Nanobody mutations against a Pseudoalteromonas phosphate-binding protein

A lone tryptophan, set in a helix, is the most distinctive residue of this site on the phosphate ABC transporter substrate-binding protein of Pseudoalteromonas. Leucines and a phenylalanine lie nearby, along with a loop containing two prolines followed by two lysines. All structures and outcomes here were computed, with each variant judged from its predicted interface and none measured in an assay.

Target sequence: MKAIIFTGLIGLSSSCWAVDVVVHPSNTAALDKNQIEQIFLGKLKTFNGAGKAVPVSQSDTSAASEEFYSKVIGRSASQLKAYWSKLLFTGKGQPPKKLANDQEVLDMVKGDASIIGYVTSGSADDSVRVIASF

Starting nanobody: QVQLVESGGGLVQPRGSLRLSCAASGFTFSLQYVSWYRQAPGKEREMVSTIYIDWGLTNYSDSVKGRFTISRDNAKNTVYLHMNSLKPEDTAVYYCNAKTIYDNPWGQGTQVTVSS

Here is the predicted structure of the unmutated complex.
Amino acid sequence: MKAIIFTGLIGLSSSCWAVDVVVHPSNTAALDKNQIEQIFLGKLKTFNGAGKAVPVSQSDTSAASEEFYSKVIGRSASQLKAYWSKLLFTGKGQPPKKLANDQEVLDMVKGDASIIGYVTSGSADDSVRVIASF
Amino acid sequence: QVQLVESGGGLVQPRGSLRLSCAASGFTFSLQYVSWYRQAPGKEREMVSTIYIDWGLTNYSDSVKGRFTISRDNAKNTVYLHMNSLKPEDTAVYYCNAKTIYDNPWGQGTQVTVSS
């Protein structure tokens, strides 16, 4: 009889494996994707003129980094390394610190209003403010 | 919140070798990069070499390129400057400097003297 196909296919494609961009709760800035990208490439150093923006990244192999590199930066880890090598060689900037995981990002962000980071969607709690999701 | 301690300086003959160590302690996961600087008598402090911790990138001043190597021991939070083919012109106090998310600390310095 026919009815045996695709029983495991419960429509869970509502895909919540996005990445959240997080800042300190006191930070009321609004940033679009391009501005977030510019901050993480060292091209923009403030929250739209409202204070210093210091990006923190994660390990290249973290799920959050894979999503962020793909959806926000549009570059692979090796392309980012090449980008930063060029800026370092010319003295034009320094790359973001890479933290080990979501929790380290959350700990850093809640302690410093200048920090902007990203975490796996759903990892943030009310100790940080999510300013964008991708 | 990061403290740096240099060691390994000393007196060495021309064309000799020396390895400097910069041991970091405290909040070391906040380290972005570590640099070696040097200051010879009567001169400005100058950058010698930099290592970017998370990205595996290094940079050298022209005066030391090919003779000096900067490296890190991942397990010990220690950055090394391996100095080869030393010249009297390399005589200086060598300082390590870090850039962290929070601050920009310096070590106390270690004297390197290359006899003439």

Residues are numbered sequentially along each chain, without an antibody numbering scheme. At the start, the nanobody's CDR2 lay against the helix around target Trp84 and the loop from Gln94 to Lys98, while CDR1 and CDR3 met target Lys97 and Met108. Every mutation was in the nanobody, and each variant was compared with the parent sequence, meaning the best design up to that point.

The first variant had arginine in place of Asn59, a CDR2 residue that only grazed target Leu88. The predicted effect was neutral, and the parent sequence stayed. Arginine brushed target Leu88 and Gly91, probably too lightly for its length or charge to matter.

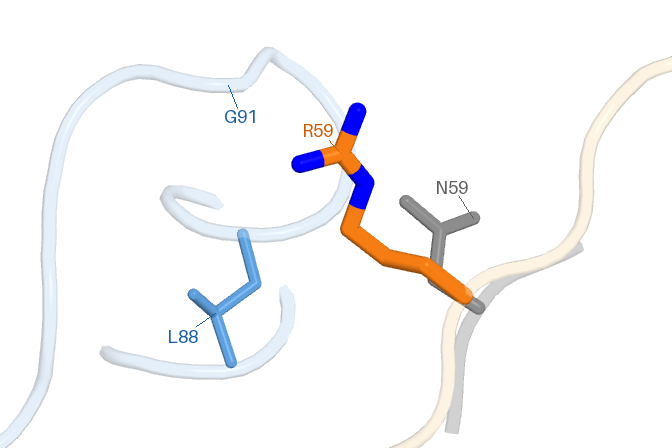
Arginine in place of Asn59 near target Leu88 and Gly91, with the old side chain gray, the new one orange and target residues blue. Only one of the repeated predictions is pictured each time, with dashes for its possible hydrogen bonds; some don't hold up in repeat predictions, and the text doesn't count them.

Glutamate in place of Asp54 was paired with methionine in place of Asn59. Asp54, in CDR2, rested against target Lys97 and Lys98, forming a salt bridge with the former and a hydrogen bond to the backbone of the latter. The variant was predicted to bind worse and was dropped. It could not be placed reliably on the target. Glutamate's extra methylene may have displaced the carboxylate, although this pair could not separate that effect from the methionine's.

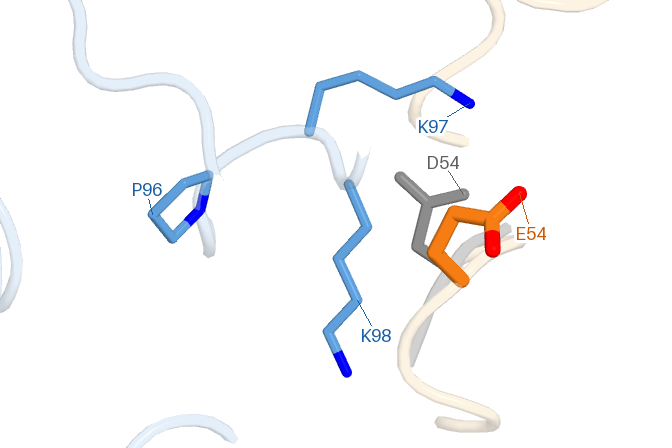
Glutamate in place of Asp54, with target Pro96, Lys97 and Lys98.

In CDR1, a variant combined asparagine in place of Leu31 with tryptophan in place of Tyr33. Leu31 hydrogen-bonded through its backbone to target Lys97, and Tyr33 lay against target Gln94. The predicted effect was negative, so neither was kept. The binding position became uncertain, leaving no dependable contacts to explain the result or assign it to either mutation.

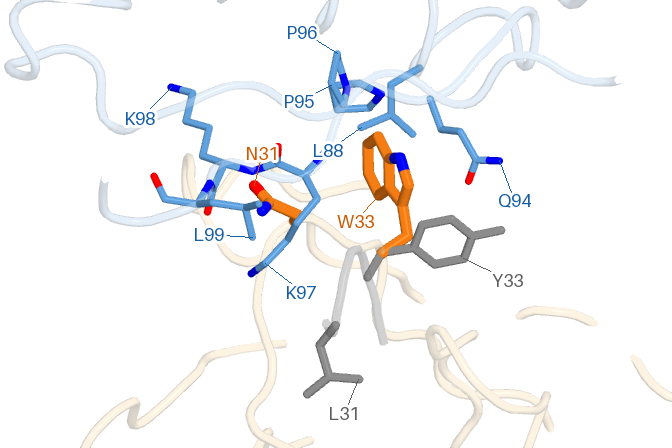
Asparagine in place of Leu31 and tryptophan in place of Tyr33, overlaid on the earlier pose with target Leu88 and Gln94 through Leu99.

Isoleucine in place of Leu57 came with leucine in place of Ile101. In CDR2, Leu57 covered target Lys81, Trp84, Ser85 and Leu88, while Ile101 in CDR3 touched target Lys97 and Met108. The pair was predicted to stabilize the complex and entered the parent sequence. Both residues kept the same partners, though nanobody Trp55 lost its backbone hydrogen bond to target Lys81. Different branching may have improved the hydrophobic fit at either position, but the contacts showed no clear cause.

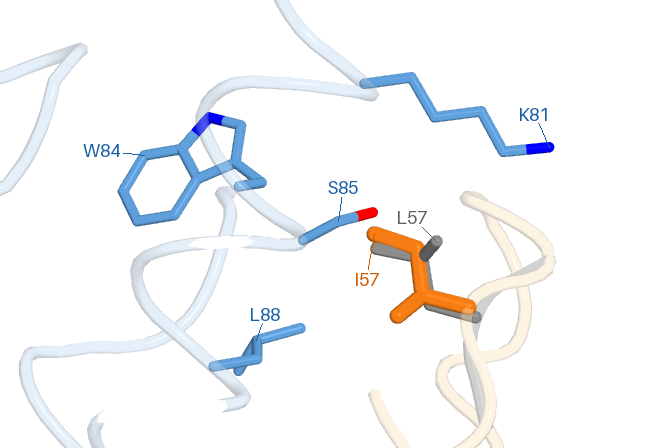
Isoleucine in place of Leu57, with target Lys81, Trp84, Ser85 and Leu88.

Next came threonine in place of Ser30 and alanine in place of Tyr52. Ser30 in CDR1 just reached target Lys97, and the CDR2 tyrosine sat on target Leu88 and Pro95. By the model, this variant was more likely to bind, and both mutations were carried forward. Thr30 and Ala52 made only faint contact with those partners. Nanobody Gln32 gained a hydrogen bond to the backbone of target Pro95, while nanobody Phe29 left target Leu99. Removing the ring may have let the loops settle differently, though threonine could also have contributed.

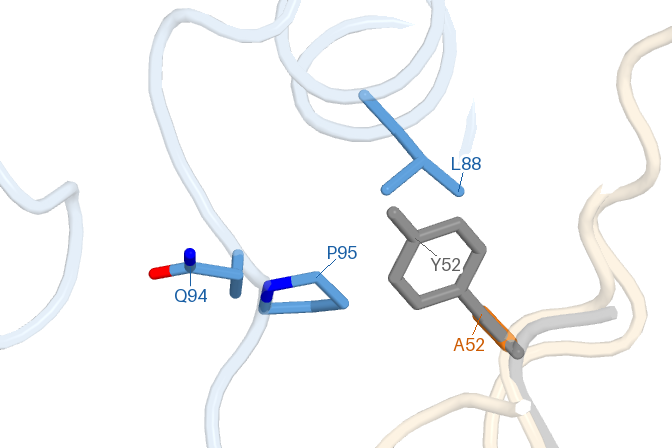
Alanine in place of Tyr52, with target Leu88, Gln94 and Pro95.

A single mutation then put glutamate in place of Ala52, which scarcely reached target Leu88 and Pro95. It was predicted to bind better and joined the parent sequence. Glutamate packed against both residues. Nanobody Trp55 gained contact with target Asp60 and Ala77, and nanobody Lys99 hydrogen-bonded to target Gln94, although hydrogen bonds from nanobody Phe29, Gln32 and Trp55 to the target loop disappeared. A flexible side chain probably filled the space without tyrosine's bulk. Its charge may also have suited this lysine-rich surface, though it formed no salt bridge.

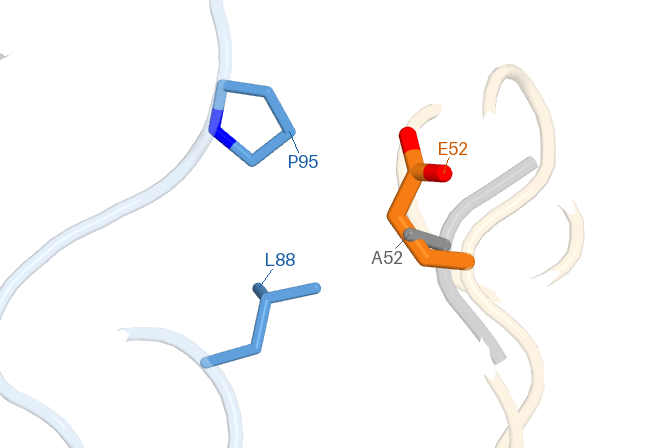
Glutamate in place of Ala52, with target Leu88 and Pro95.

Valine in place of Ile53 was tested with leucine in place of Asn59, both in CDR2. Ile53 skimmed target Lys97, and Asn59 by now rested on target Phe89. The predicted result was about the same, and the parent sequence stood. Valine remained peripheral, while leucine touched target Leu88 as well as Phe89. Losses elsewhere, including the hydrogen bond from nanobody Lys99 to target Gln94, may have offset the added packing.

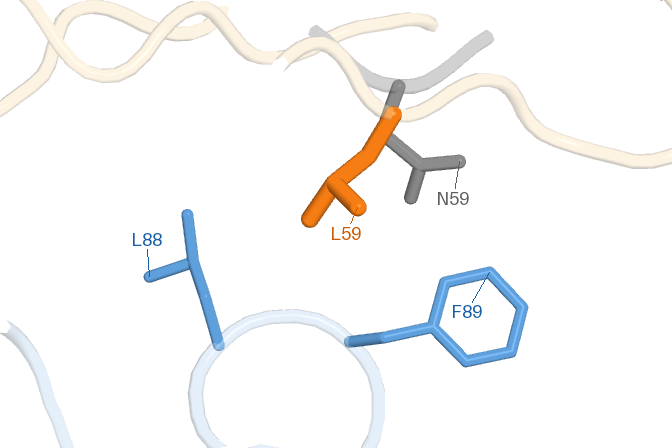
Leucine in place of Asn59, with target Leu88 and Phe89.

Another variant carried leucine in place of Thr30 and histidine in place of Leu101. Both old residues met target Lys97 and Met108, Thr30 lightly and Leu101 closely. The pair was predicted to destabilize the complex greatly and was discarded. Neither new residue held a consistent contact, and nanobody Trp55 lost part of its hold. A polar ring may have been a poor match for methionine and the hydrocarbon stem of lysine, but Leu30 could have shared the blame.

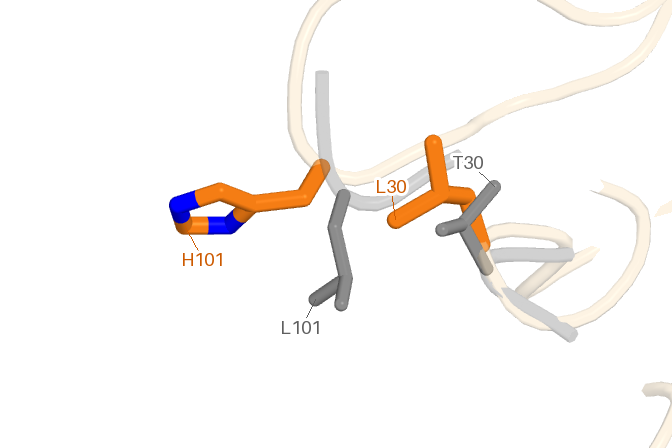
Histidine in place of Leu101 and leucine in place of Thr30, with the old binder overlaid on the new pose and no target residue near enough to draw.

Valine in place of Ile57 and alanine in place of Asn59 shortened two CDR2 side chains. Ile57 spanned target Lys81, Trp84, Ser85 and Leu88, and Asn59 touched target Phe89. The predicted effect was strongly negative, and the variant was set aside. Alanine retained Phe89, while valine kept Ser85 and Leu88 and gained Phe89 but lost Lys81 and Trp84. Since position 59 had tolerated arginine and leucine, valine's shorter reach was the likelier cause, though it was not tested alone.

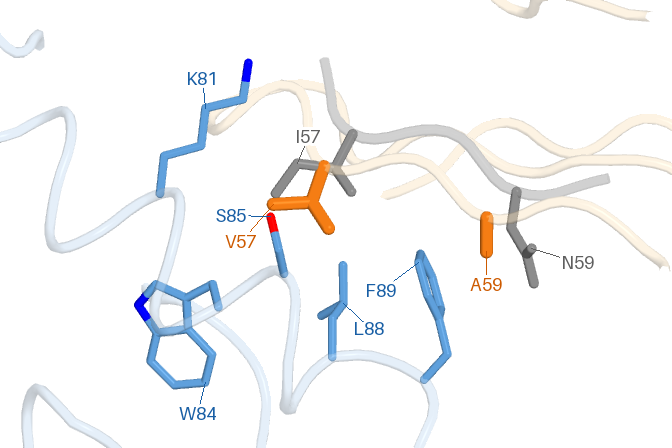
Valine in place of Ile57 and alanine in place of Asn59, with target Lys81, Trp84, Ser85, Leu88 and Phe89.

Tyrosine in place of Gln32 accompanied glutamate in place of Leu101. Gln32 in CDR1 lightly touched target Gln94, Pro95 and Lys97, while Leu101 leaned on target Lys97 and Met108. The model made this variant much less likely to bind, and it was not kept. Tyrosine packed on Lys97, but glutamate found no stable partner, and nanobody Tyr33 lost target Gln94. As with histidine, the result suggested that position 101 needed a hydrophobic side chain, although a second mutation again clouded the comparison.

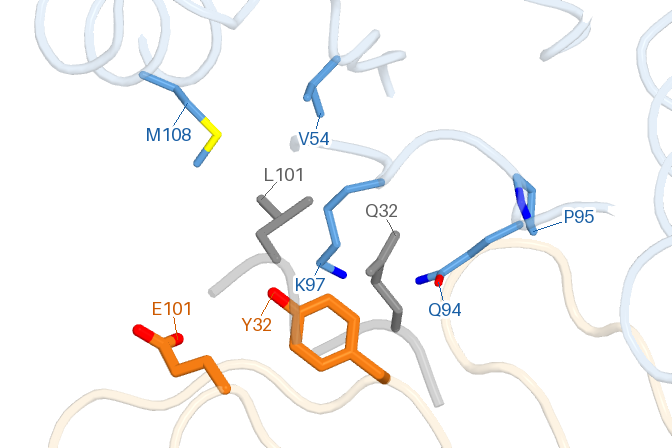
Tyrosine in place of Gln32 and glutamate in place of Leu101, with target Val54, Gln94, Pro95, Lys97 and Met108.

Leucine in place of Gln32, at the edge of the same target loop, was combined with aspartate in place of Lys99, the CDR3 residue hydrogen-bonded to target Gln94. The variant was predicted to bind far worse, leaving the parent sequence unchanged. Leucine settled against target Lys97, aspartate made no lasting contact, and nanobody Trp55 shifted toward target Pro96. Shortening residue 99 and reversing its charge may have disturbed the interface, but leucine's part was unresolved.

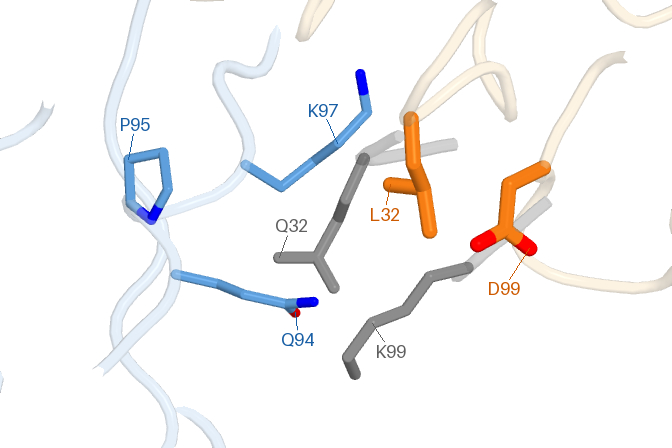
Leucine in place of Gln32 and aspartate in place of Lys99, with target Gln94, Pro95 and Lys97.

Aspartate in place of Lys99 was also tried with isoleucine in place of Thr58. Lysine supplied the hydrogen bond to target Gln94, while Thr58 in CDR2 only brushed target Phe89. A large destabilization of the complex was predicted, and both mutations were dropped. No dependable binding arrangement emerged. Aspartate was common to this variant and the previous one, which made it the stronger suspect without clearing isoleucine.

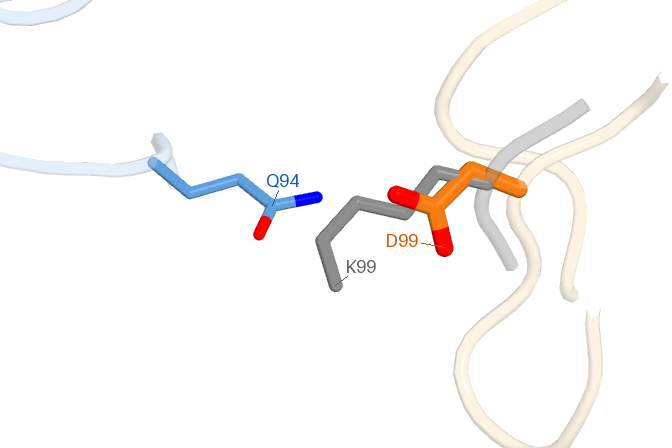
Aspartate in place of Lys99, with target Gln94.

Alanine in place of Asp54 was joined by arginine in place of Tyr102. Asp54 held the salt bridge to target Lys97 and the hydrogen bond to the Lys98 backbone. Tyr102, in CDR3, lay on target Met108 and hydrogen-bonded to target Asp112. The predicted effect was sharply negative, and the parent sequence was retained. Alanine still touched both lysines but could make neither polar interaction, and arginine kept no regular contact. Either loss could have accounted for the result.

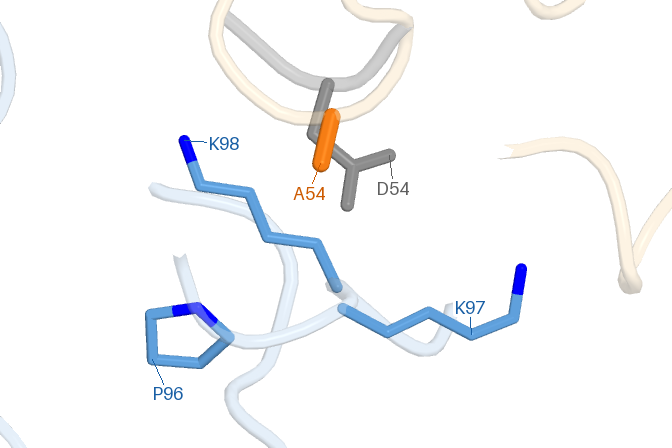
Alanine in place of Asp54, with target Pro96, Lys97 and Lys98.

Glutamate in place of Asp54 was then tested alone, at the same contact with target Lys97 and Lys98. This variant was far less likely to bind, by the model, and was rejected. Its position on the target could not be established. Because the charge was unchanged, the likely problem was geometry, with aspartate's shorter side chain better placed to reach both a lysine amine and the neighboring backbone.

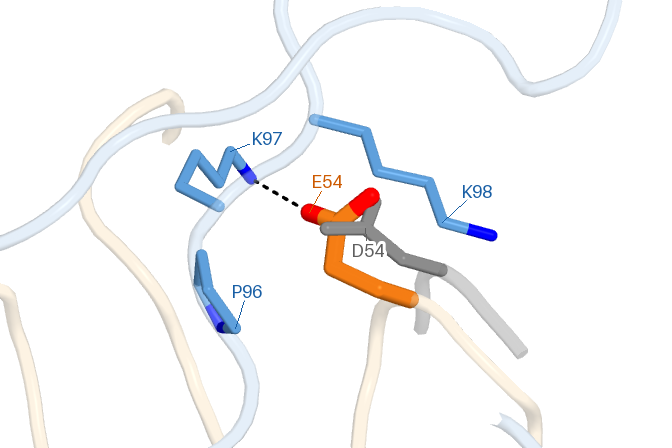
Glutamate in place of Asp54, beside target Pro96, Lys97 and Lys98.

Leucine in place of Trp55 was another single mutation. This CDR2 tryptophan touched target Asp60, Ala77, Leu80, Lys81, Trp84, Pro95 and Lys98, and its backbone hydrogen-bonded to Lys81. The variant was predicted to bind much worse and was abandoned. No trustworthy pose remained. Leucine, though hydrophobic, was probably too small to fill the space between helix and loop as the broad indole ring had.

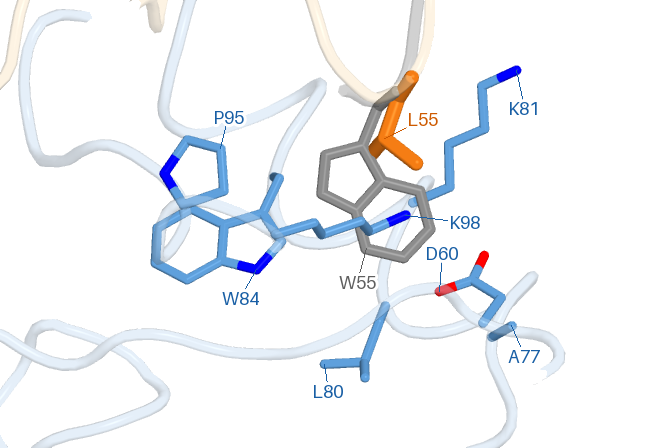
Leucine in place of Trp55, overlaid on the earlier pose with target Asp60, Ala77, Leu80, Lys81, Trp84, Pro95 and Lys98.

Valine in place of Phe29 was paired with asparagine in place of Lys99. Phe29 in CDR1 packed against target Met108, and Lys99 hydrogen-bonded to target Gln94. The pair was predicted to destabilize the complex and was not adopted. Valine only skimmed target Lys97, Leu99, Glu104 and Met108, asparagine just reached Gln94, and nanobody Tyr33 lost contact with target Leu88. Both replacements may have been too short to make firm contact.

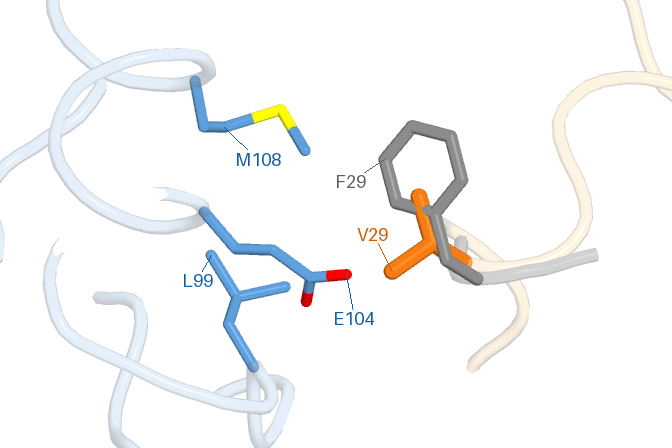
Valine in place of Phe29, with target Leu99, Glu104 and Met108.

Lysine in place of Phe29 was combined with tryptophan in place of Tyr33. Phe29 rested on target Met108, and Tyr33 on target Leu88 and Gln94. The predicted effect was positive, and this variant became the parent sequence. Both new residues kept those partners, while nanobody Lys99 lost its hydrogen bond to Gln94. Lysine's long stem may have substituted for the phenyl ring, and tryptophan may have offered more surface, but neither could be credited alone. Tryptophan's acceptance here cast suspicion on Asn31 in the earlier pairing, although the parent sequence had since changed.

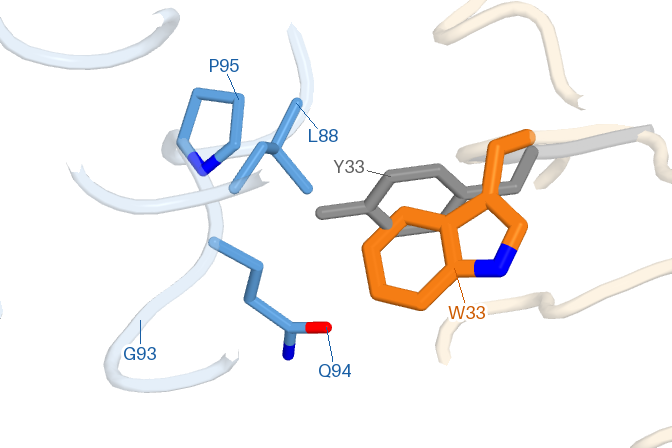
Tryptophan in place of Tyr33, with target Leu88, Gly93, Gln94 and Pro95.

That variant was the best overall, with a confidently modelled interface, and was predicted to bind far better than the starting nanobody. It carried forward Lys29, Thr30, Trp33, Glu52, Ile57 and Leu101.

Final nanobody: QVQLVESGGGLVQPRGSLRLSCAASGFTKTLQWVSWYRQAPGKEREMVSTIEIDWGITNYSDSVKGRFTISRDNAKNTVYLHMNSLKPEDTAVYYCNAKTLYDNPWGQGTQVTVSS

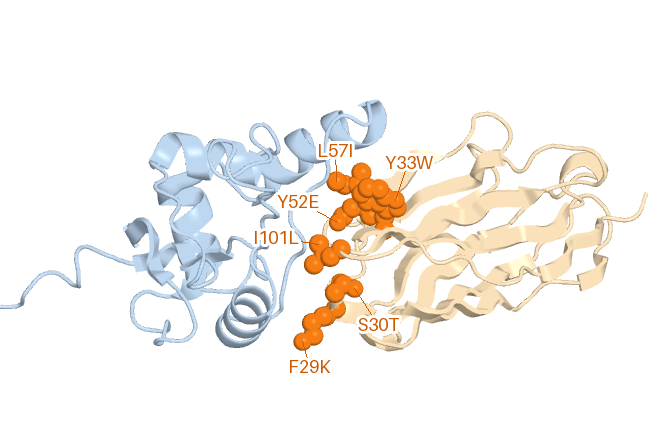
The whole final complex, with the target pale blue, the nanobody pale orange and side chains that differ from the start as orange spheres.

For this target, the predictions favored an interface centered on CDR2. Single mutations gave the clearest evidence, supporting nanobody Trp55 between the target's helix and loop, Asp54 against target Lys97 and Lys98, and Glu52 over alanine against target Leu88 and Pro95. They argued against shrinking the tryptophan to leucine or lengthening the aspartate, even with its charge preserved.

Paired mutations gave less certain guidance. The predictions favored a hydrophobic side chain at nanobody position 57 long enough to reach target Trp84, leucine at 101 against target Lys97, an aromatic at 33 over target Leu88 and Gln94, and a long side chain at 29 beside target Met108. They also supported retaining nanobody Leu31, with its backbone hydrogen bond to target Lys97, Tyr102 beside target Asp112, and Lys99, although that lysine's hydrogen bond appeared dispensable. Nanobody position 59 accepted arginine or leucine with little predicted change. The modelled results discouraged valine at 57, histidine or glutamate at 101, and short polar or acidic side chains at 99.